Substitutions in a minibinder against a putative pre-16S rRNA nuclease

The surface covered by the binder was a mostly helical face of a putative pre-16S rRNA nuclease from a Clostridiaceae bacterium. It combined exposed aromatic and aliphatic side chains with a neighboring polar stretch rich in glutamate, glutamine and asparagine. The binder, a 71-residue miniprotein, met it with three helices and a connecting loop. All structures and outcomes here came from computational prediction, and none was measured experimentally.

Target sequence: MQRYLAIDYGTVQVGLAMSDPLGLIATGFKTLNHKAKTMDEIAFEIAEIVKDHDITDLILGLPKRTDGIVGEKEQLTREFAEILEKVTGLKPILYDERYTTVIAHQFMNQTGVNPKRKKAIIDQVAAEILLQNYLEKHSKNIFDNI

Starting binder: NIFEEFFKLIEKAKSREEALRIFYEYWDKLEDEMEKIIKEQIPDAKDDEEMREVIKRGIRVFQRRVLKRFQ

Here is the predicted structure of the unmutated complex.
């Protein structure tokens, strides 16, 4: 059984999405507050989730520049990946996520949700899209979103 | 604006069936408009199969969230 957790890492908020036990459907799970916390503290919060939900695989969104230049966000995410591996014992799969954030923002900008809750939901939706895309690329299953 | 039209209708949807019909009517338009928005916001975005697949998956994710209102 493989259970996936996808992480949309940011220095203010961290969006999480989790798969079902069969690894077919991604669902937004939680948003962690990174304000006034270290990367180690966030990694420990994720480690608790990994243990509590029997997570076997970590997908970490990698905000690559399309021009191939390694930006600051990518460097911070790679640093977090190393800390996350040490704390959880799971090596994160780094997965390109540039488009998922734009898509999540576009859908959530038009909702009537209050601004604070809206931001947390956007981060979770971005992680959800990232995870769903990964699952469909590495699965033979045809997804039917009902 | 296609997203504005879509969201006005989807916010007023009273049933799962009505929401599904609105998604069916707007699906291709949403894909096309999202592709434009990505190209505008990410100037070096490549027009390739991966971008279009991520867009389709994003619409499916949003659809699932909308349909939860009726469960």
């Amino acid at each position: 059984m493989q259970r996936y957790l996808a992480i949309d890492y940011g220095t203010v908020q961290v969006g999480l999405a989790m798969s079902d036990p069969l690894g077919l459907i991604a669902t937004g799970f939680k948003t962690l507050n990174h304000k006034a916390k270290t990367m180690d503290e966030i990694a420990f919060e994720i480690a608790e989730i990994v243990k509590d939900h029997d997570i076997t695989d970590l997908i970490l969104g990698l905000p690559k520049r399309t021009d191939g230049i390694v930006g600051e966000k990518e460097q911070l995410t790679r640093e977090f990946a190393e800390i996350l591996e040490k704390v959880t014992g799971l090596k994160p799969i780094l997965y390109d996520e540039r488009y998922t954030t734009v898509i999540a923002h576009q859908f959530m900008n038009q909702t009537g949700v209050n601004p604070k809750r809206k931001k947390a939901i956007i981060d979770q939706v971005a992680a959800e899209i990232l995870l769903q895309n990964y699952l469909e690329k590495h699965s033979k299953n045809i997804f039917d979103n009902i | 604006n296609i997203f504005e039209e879509f969201f006005k209708l989807i916010e007023k949807a009273k049933s799962r069936e009505e929401a599904l019909r609105i998604f069916y009517e707007y699906w291709d338009k949403l894909e096309d408009e999202m592709e434009k928005i990505i190209k505008e916001q990410i100037p070096d975005a490549k027009d390739d199969e991966e971008m279009r697949e991520v867009i389709k998956r994003g619409i499916r994710v949003f659809q699932r969230r909308v349909l939860k209102r009726f469960q």

In the starting model, binder residues Phe3, Phe7, Met34, Ile59 and Phe62 gathered around target Phe107, while binder Ile38, Ile42, Ala45, Met51 and Val54 surrounded target Tyr99. Arginines on the binder's third helix paired with target Glu128 and Glu136. Each candidate was made from, and compared with, the best design so far, called the template.

Candidate 1. F7S, I38R and E50K together were predicted to diminish binding sharply. In the template, Phe7 in the first helix had rested against target Phe107 and Gln110, Ile38 in the second against target Tyr99, Val102 and Ile103, and Glu50 in the third had formed a salt bridge with target Lys137. The candidate could not be placed reliably on the target, so its new contacts were unknown. Losing an aromatic ring, putting a charge into a hydrophobic patch and reversing a paired charge were all plausible causes, and could not be separated. The template was kept.

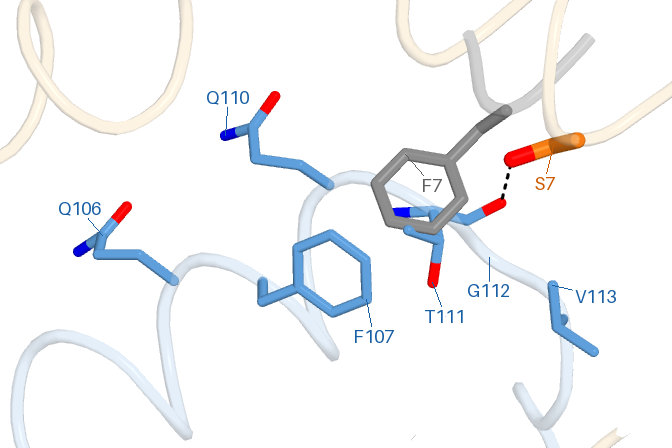
Close-up of F7S near target Gln106, Phe107 and Gln110, with the old side chain in gray, the new one in orange and target residues in blue. Only one of the repeated predictions is pictured each time, with dashes for its possible hydrogen bonds; only those that persist from model to model count as bonds in the text.

Candidate 2. The pair Q41P and I42V was predicted to destabilize the complex severely. Gln41, at the end of the second helix, had touched target Val102, and Ile42, in the following loop, had lain against target Arg98, Tyr99 and Val102. This candidate also yielded no trustworthy bound structure. Proline lacks a backbone amide hydrogen and may have distorted the helix end, while valine offered less reach than isoleucine. Neither substitution was carried forward.

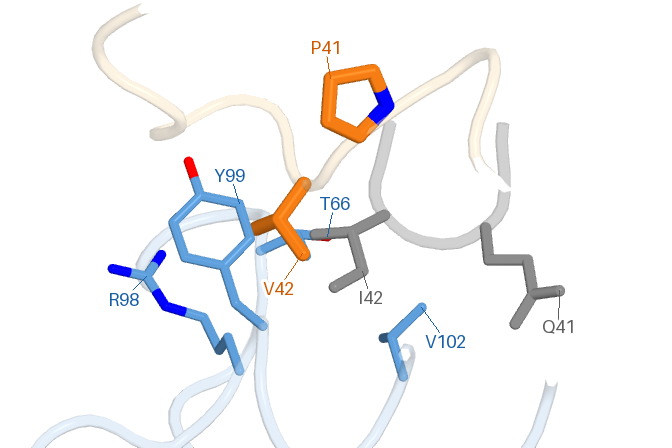
Close-up of Q41P and I42V with target Thr66, Arg98, Tyr99 and Val102.

Candidate 3. I59M with R60K, both in the third helix, was predicted to boost binding. Met59 contacted target Phe107, as isoleucine had. Lys60 made no persistent contact in place of the arginine's salt bridge to target Glu136, and binder Arg57 lost its hydrogen bond to target Asn133. These contacts did not explain the gain, although flexible, unbranched methionine may have fitted the aromatic ring better. The candidate became the template, with both substitutions.

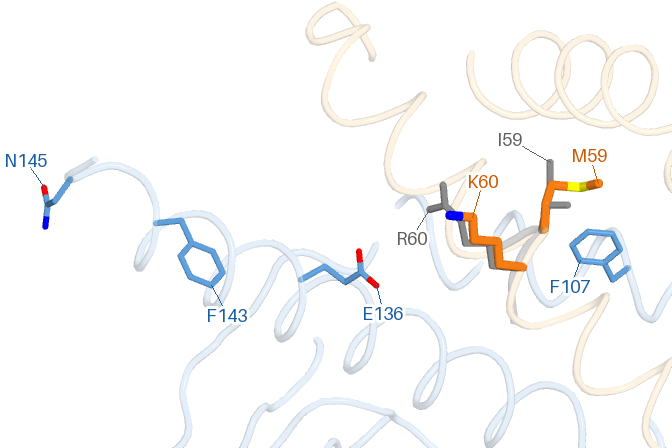
Close-up of I59M and R60K with target Phe107 and Glu136.

Candidate 4. On its own, R57S was predicted to stabilize the complex. Arg57, in the third helix, had lain across target Gln132, Asn133 and Glu136, forming a salt bridge with the glutamate. Serine stayed against Gln132 and Asn133 and made hydrogen bonds to Asn133 and Glu136. Nearby, binder Arg64 exchanged its salt bridge with target Glu128 for a hydrogen bond to target Gln132. A small hydroxyl side chain probably let the helix settle against this polar stretch more comfortably than a long arginine did. Ser57 entered the template.

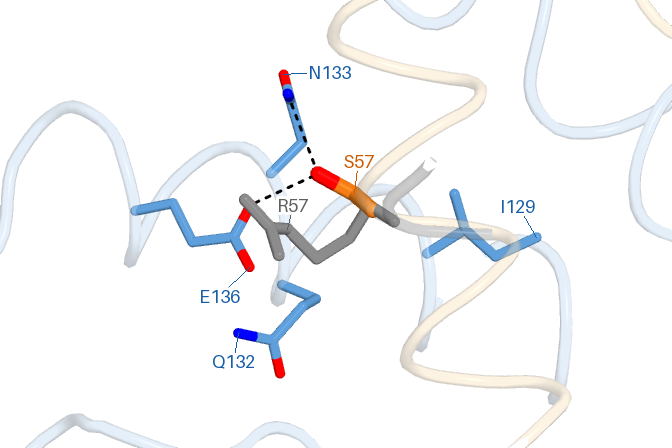
Close-up of R57S with target Ile129, Gln132, Asn133 and Glu136.

Candidate 5. Combining Q41R and E50D left predicted binding essentially unchanged. Arg41 touched target Val102 just as glutamine had, presumably through the aliphatic part of its side chain. Glu50, which in this template leaned on target Tyr99, gave way to an aspartate that paired with target Lys137. The exchange brought no net benefit, and the template stood.

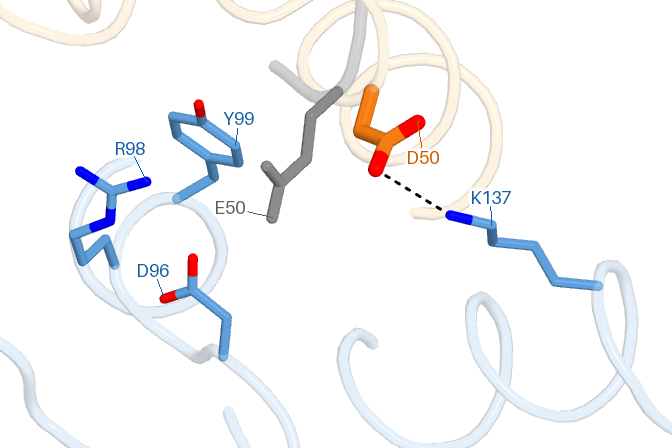
Close-up of E50D with target Asp96, Arg98, Tyr99 and Lys137.

Candidate 6. E50D alone was predicted neither to stabilize nor to destabilize the complex. The shorter acid again traded contact with target Tyr99 for a salt bridge to target Lys137. Binder Val54 came to touch target Asn133, while binder Ser57 lost its hydrogen bond to that residue. Either acid therefore seemed acceptable at position 50, and comparison with candidate 5 suggested that Q41R had also been neutral. Glu50 was retained.

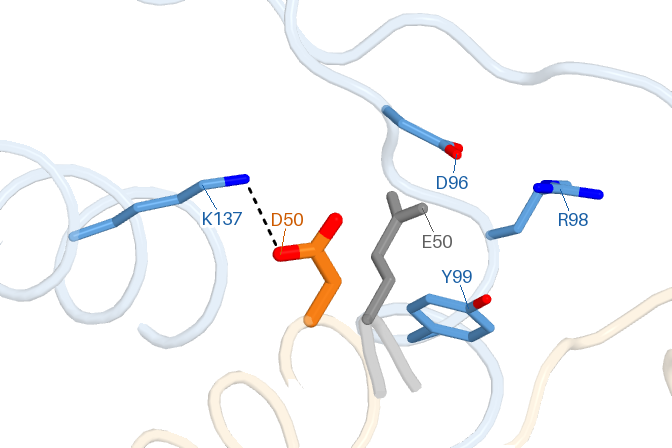
Close-up of E50D with target Asp96, Arg98, Tyr99 and Lys137.

Candidate 7. The charge reversal K56E had no appreciable effect on predicted binding. Neither lysine nor glutamate at this third-helix position engaged the target consistently, which probably explained the indifference. The only new contact was elsewhere, between binder Phe3 and target Gln110. The template did not change.

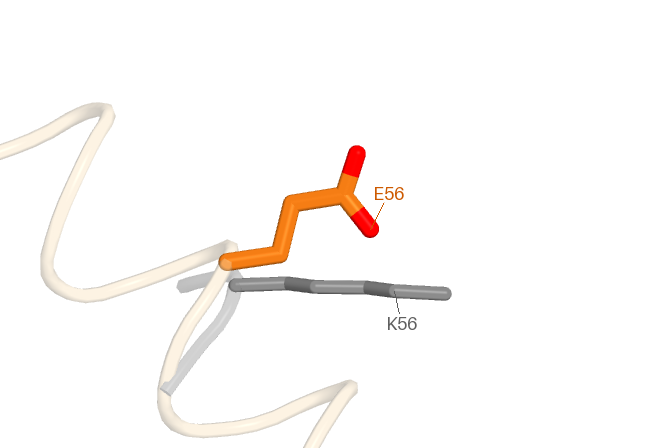
Close-up of K56E, with no target residue near enough to be drawn.

Candidate 8. K56E together with F62Y was predicted to boost binding. Glu56 again stayed clear of the target. Tyr62, in the third helix, preserved the phenylalanine's contact with target Phe107 and also reached target Met108. Salt bridges appeared between binder Glu53 and target Lys137, and between binder Arg64 and target Glu128. Because K56E alone had been neutral, F62Y was the likely source of the gain, perhaps because the slightly longer aromatic side chain covered more of the hydrophobic patch. Both substitutions passed into the template.

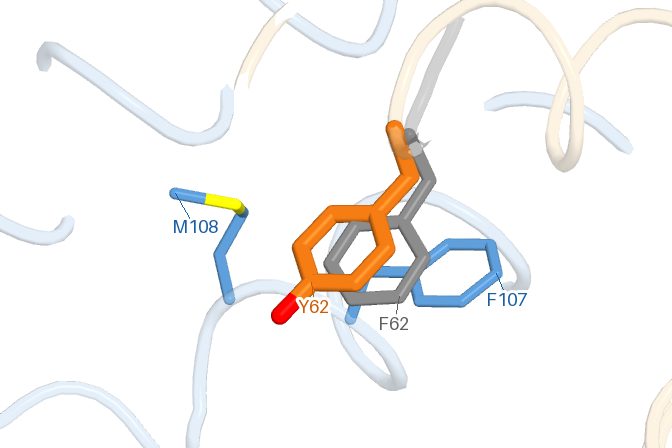
Close-up of F62Y with target Phe107 and Met108.

Candidate 9. Introducing K39M, I42D and D47P was predicted to stabilize the complex. Position 39 in the second helix and position 47 in the loop had no lasting target contact before or after. Ile42 had rested against target Thr66, Arg98 and Tyr99, whereas Asp42 formed a hydrogen bond to Thr66. Binder Glu50 gained a salt bridge with target Arg98, and binder Asp44 moved against target Asp67 despite their like charges. Binder Ser57 lost its hydrogen bond to target Asn133. The loop may have benefited from a polar anchor, from the rigidity of proline, or from both, but no substitution was tested separately. All three were carried into the template.

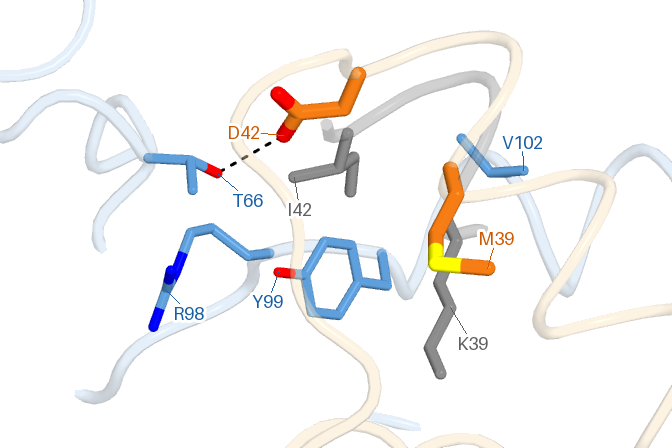
Close-up of K39M and I42D with target Thr66, Arg98, Tyr99 and Val102.

Candidate 10. With K60Y and R64H, both in the third helix, the predicted stability of the complex stayed about the same. Lys60 had formed a salt bridge with target Glu136 in this template, and tyrosine only grazed that residue. His64 kept the arginine's contact with target Ile25 but not its hydrogen bonds to target Gln132 and the backbone of target Ala26. Binder Glu56 also drew near target Glu136, a like charge. That these losses cost so little suggested that the bonds, which were probably exposed to competing water, were dispensable. The template was kept.

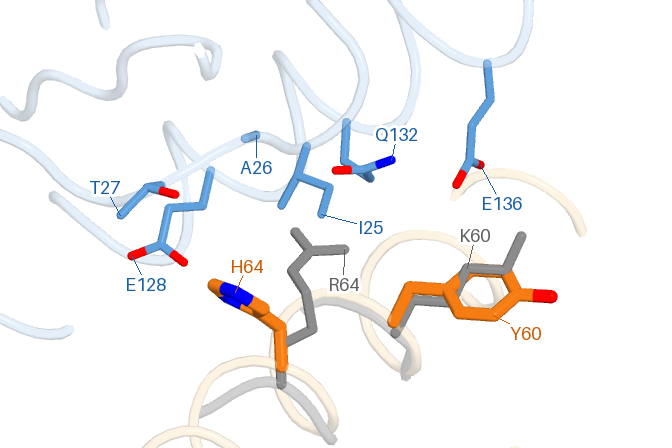
Close-up of K60Y and R64H with target Ile25, Ala26, Gln132 and Glu136.

Candidate 11. D44A and M51F were together predicted to diminish binding. In the loop, Ala44 still touched target Thr66 but lost the aspartate's contact with target Asp67, along with the unfavorable pairing of charges. In the third helix, Phe51 lay against target Tyr99 as methionine had, and binder Glu50 lost its salt bridge to target Arg98. The rigid ring may have fitted poorly beside Tyr99, or the loop may have depended on Asp44 for its shape. The candidate was dropped.

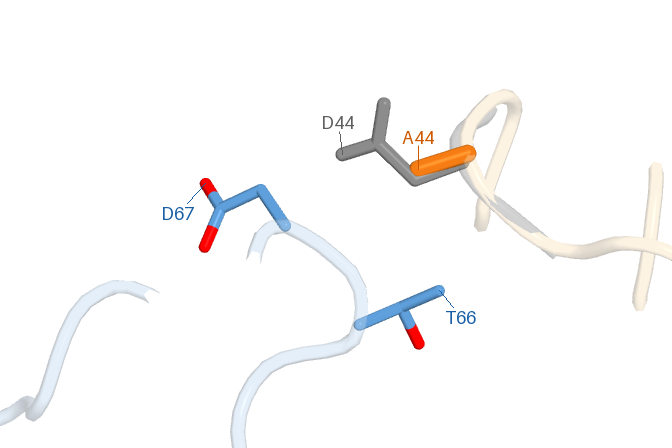
Close-up of D44A with target Thr66 and Asp67.

Candidate 12. K8E with D48S made little difference to predicted binding. Neither position 8 in the first helix nor position 48 in the loop held a regular contact with the target in either design. Binder Glu50 lost both its salt bridge to target Arg98 and its proximity to the like-charged target Asp96, changes that may have offset each other. The template stayed as it was.

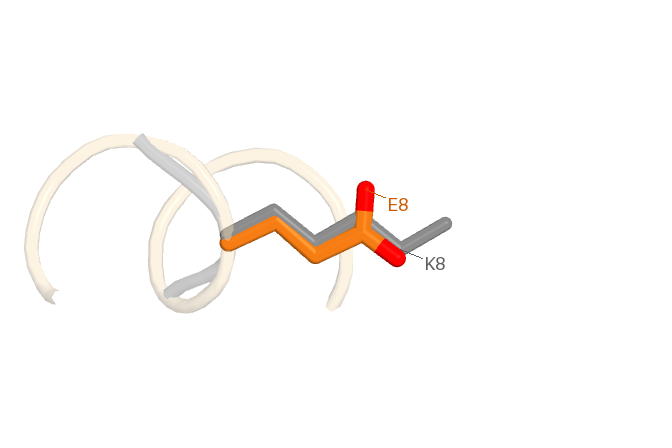
Close-up of K8E, with no target residue within drawing range.

Candidate 13. The third-helix substitutions S57L and R65W were predicted to destabilize the complex greatly. Leu57 still touched target Gln132 and Asn133 but could not reproduce the serine's hydrogen bond to target Glu136. Trp65 kept the arginine's contact with target Val125, added target Ile121, and replaced the salt bridge to target Glu128 with a hydrogen bond. Binder Ala45, Lys60 and Val61 lost contact with target Tyr99, Glu136 and Gln132, respectively. Added bulk at either position may have pushed the helix out of place. Both substitutions were discarded.

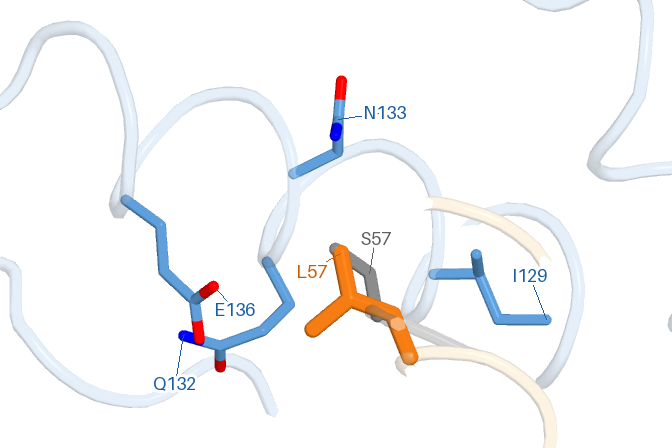
Close-up of S57L with target Ile129, Gln132, Asn133 and Glu136.

Candidate 14. A large fall in predicted binding followed I38V, A45M and R65L. Val38 touched target Val102 in place of the isoleucine's partners, Tyr99 and Ile103. Met45, in the loop, extended the alanine's contact with target Tyr99 to Val102. Leu65 stayed against target Val125 but had no charge to offer target Glu128. The first helix appeared to shift, with binder Phe3 leaving target Gln106 for Gln110, and binder Phe7 leaving target Phe107 and Gln110 for Thr111. Binder Asp48 gained a hydrogen bond to target Tyr99. Altered packing around Tyr99 may have moved the whole binder, and the template was retained.

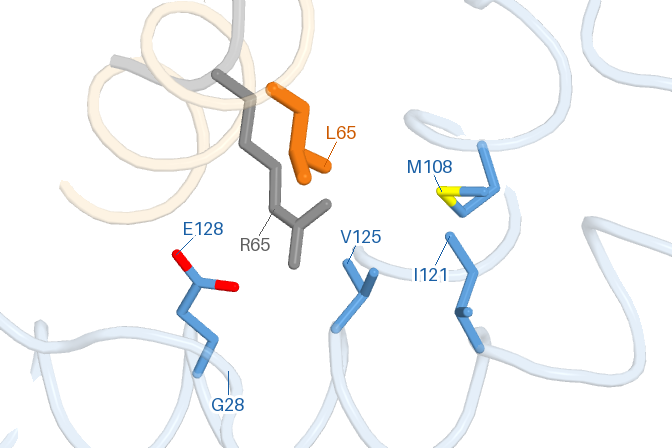
Close-up of R65L with target Met108, Ile121, Val125 and Glu128.

Candidate 15. E53T with R65L, both in the third helix, was predicted to leave binding about level. Thr53 replaced the glutamate's salt bridge to target Lys137 with a backbone hydrogen bond to target Asn133, and binder Ser57 regained its own bond to Asn133. Leu65 gave up the salt bridge to target Glu128 and only brushed target Met108 and Val125. Unless Thr53 was compensating, R65L was tolerated, which pointed to I38V or A45M as the likelier cause of the fall in candidate 14. Neither substitution was adopted.

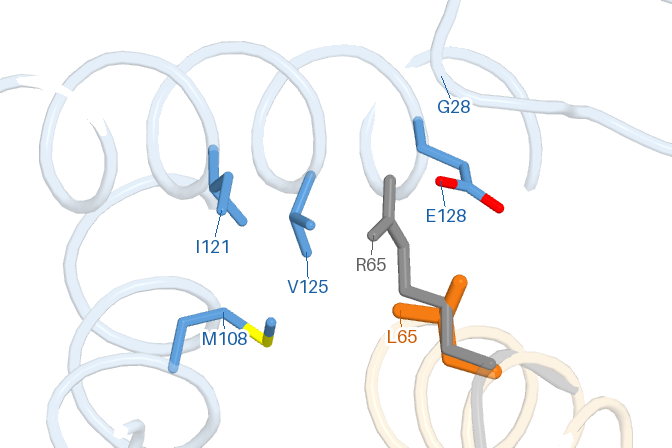
Close-up of R65L with target Met108, Ile121, Val125 and Glu128.

Candidate 16. The single substitution I38S was predicted to diminish binding strongly. Ile38, in the second helix, had bridged target Tyr99 and Ile103, whereas serine reached only Tyr99. The small polar side chain probably left a gap in the hydrophobic center of the interface. This agreed with the poor outcomes of the candidates carrying arginine or valine here, although those had other substitutions too. Ile38 stayed in the template.

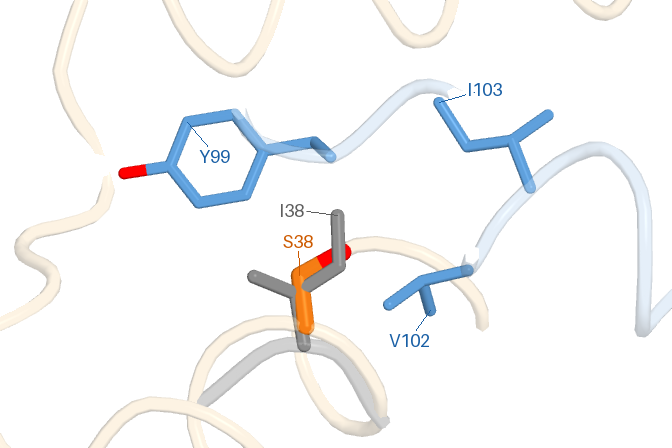
Close-up of I38S with target Tyr99, Val102 and Ile103.

The best design overall was candidate 9, which carried K39M, I42D, D47P, K56E, R57S, I59M, R60K and F62Y. It was predicted to bind far better than the starting design, and its interface was modelled with confidence.

Final binder: NIFEEFFKLIEKAKSREEALRIFYEYWDKLEDEMEKIIMEQDPDAKPDEEMREVIESGMKVYQRRVLKRFQ

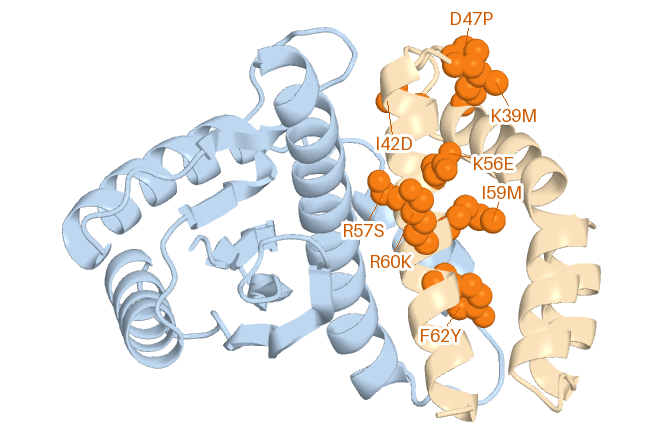
The whole final complex, with the target in pale blue, the binder in pale orange and the side chains that differ from the start as orange spheres.

For this target, the predictions favored close hydrophobic cover of Tyr99, Ile103 and Phe107. Binder Ile38 had the clearest support, and was accompanied around target Tyr99 by a small Ala45 and a flexible Met51. Around target Phe107, the favored arrangement was binder Phe3, Phe7, Met34, Met59 and Tyr62, with the tyrosine extending to target Met108. The polar stretch of target Gln132, Asn133 and Glu136 was best served by a small hydrogen-bonding residue, serine, at binder position 57. A binder loop with Asp42 bonded to target Thr66 was also favored, though only as part of a group of substitutions.

Individual salt bridges from binder positions 50, 53, 60 and 65, and the hydrogen bonds from position 64, appeared replaceable, and positions 8, 48 and 56 tolerated changes of charge. The predictions argued most directly against a small polar residue at binder position 38. On evidence from combined substitutions only, they also disfavored serine at 7, proline at 41, and bulkier side chains at 45, 51 and 57 or tryptophan at 65.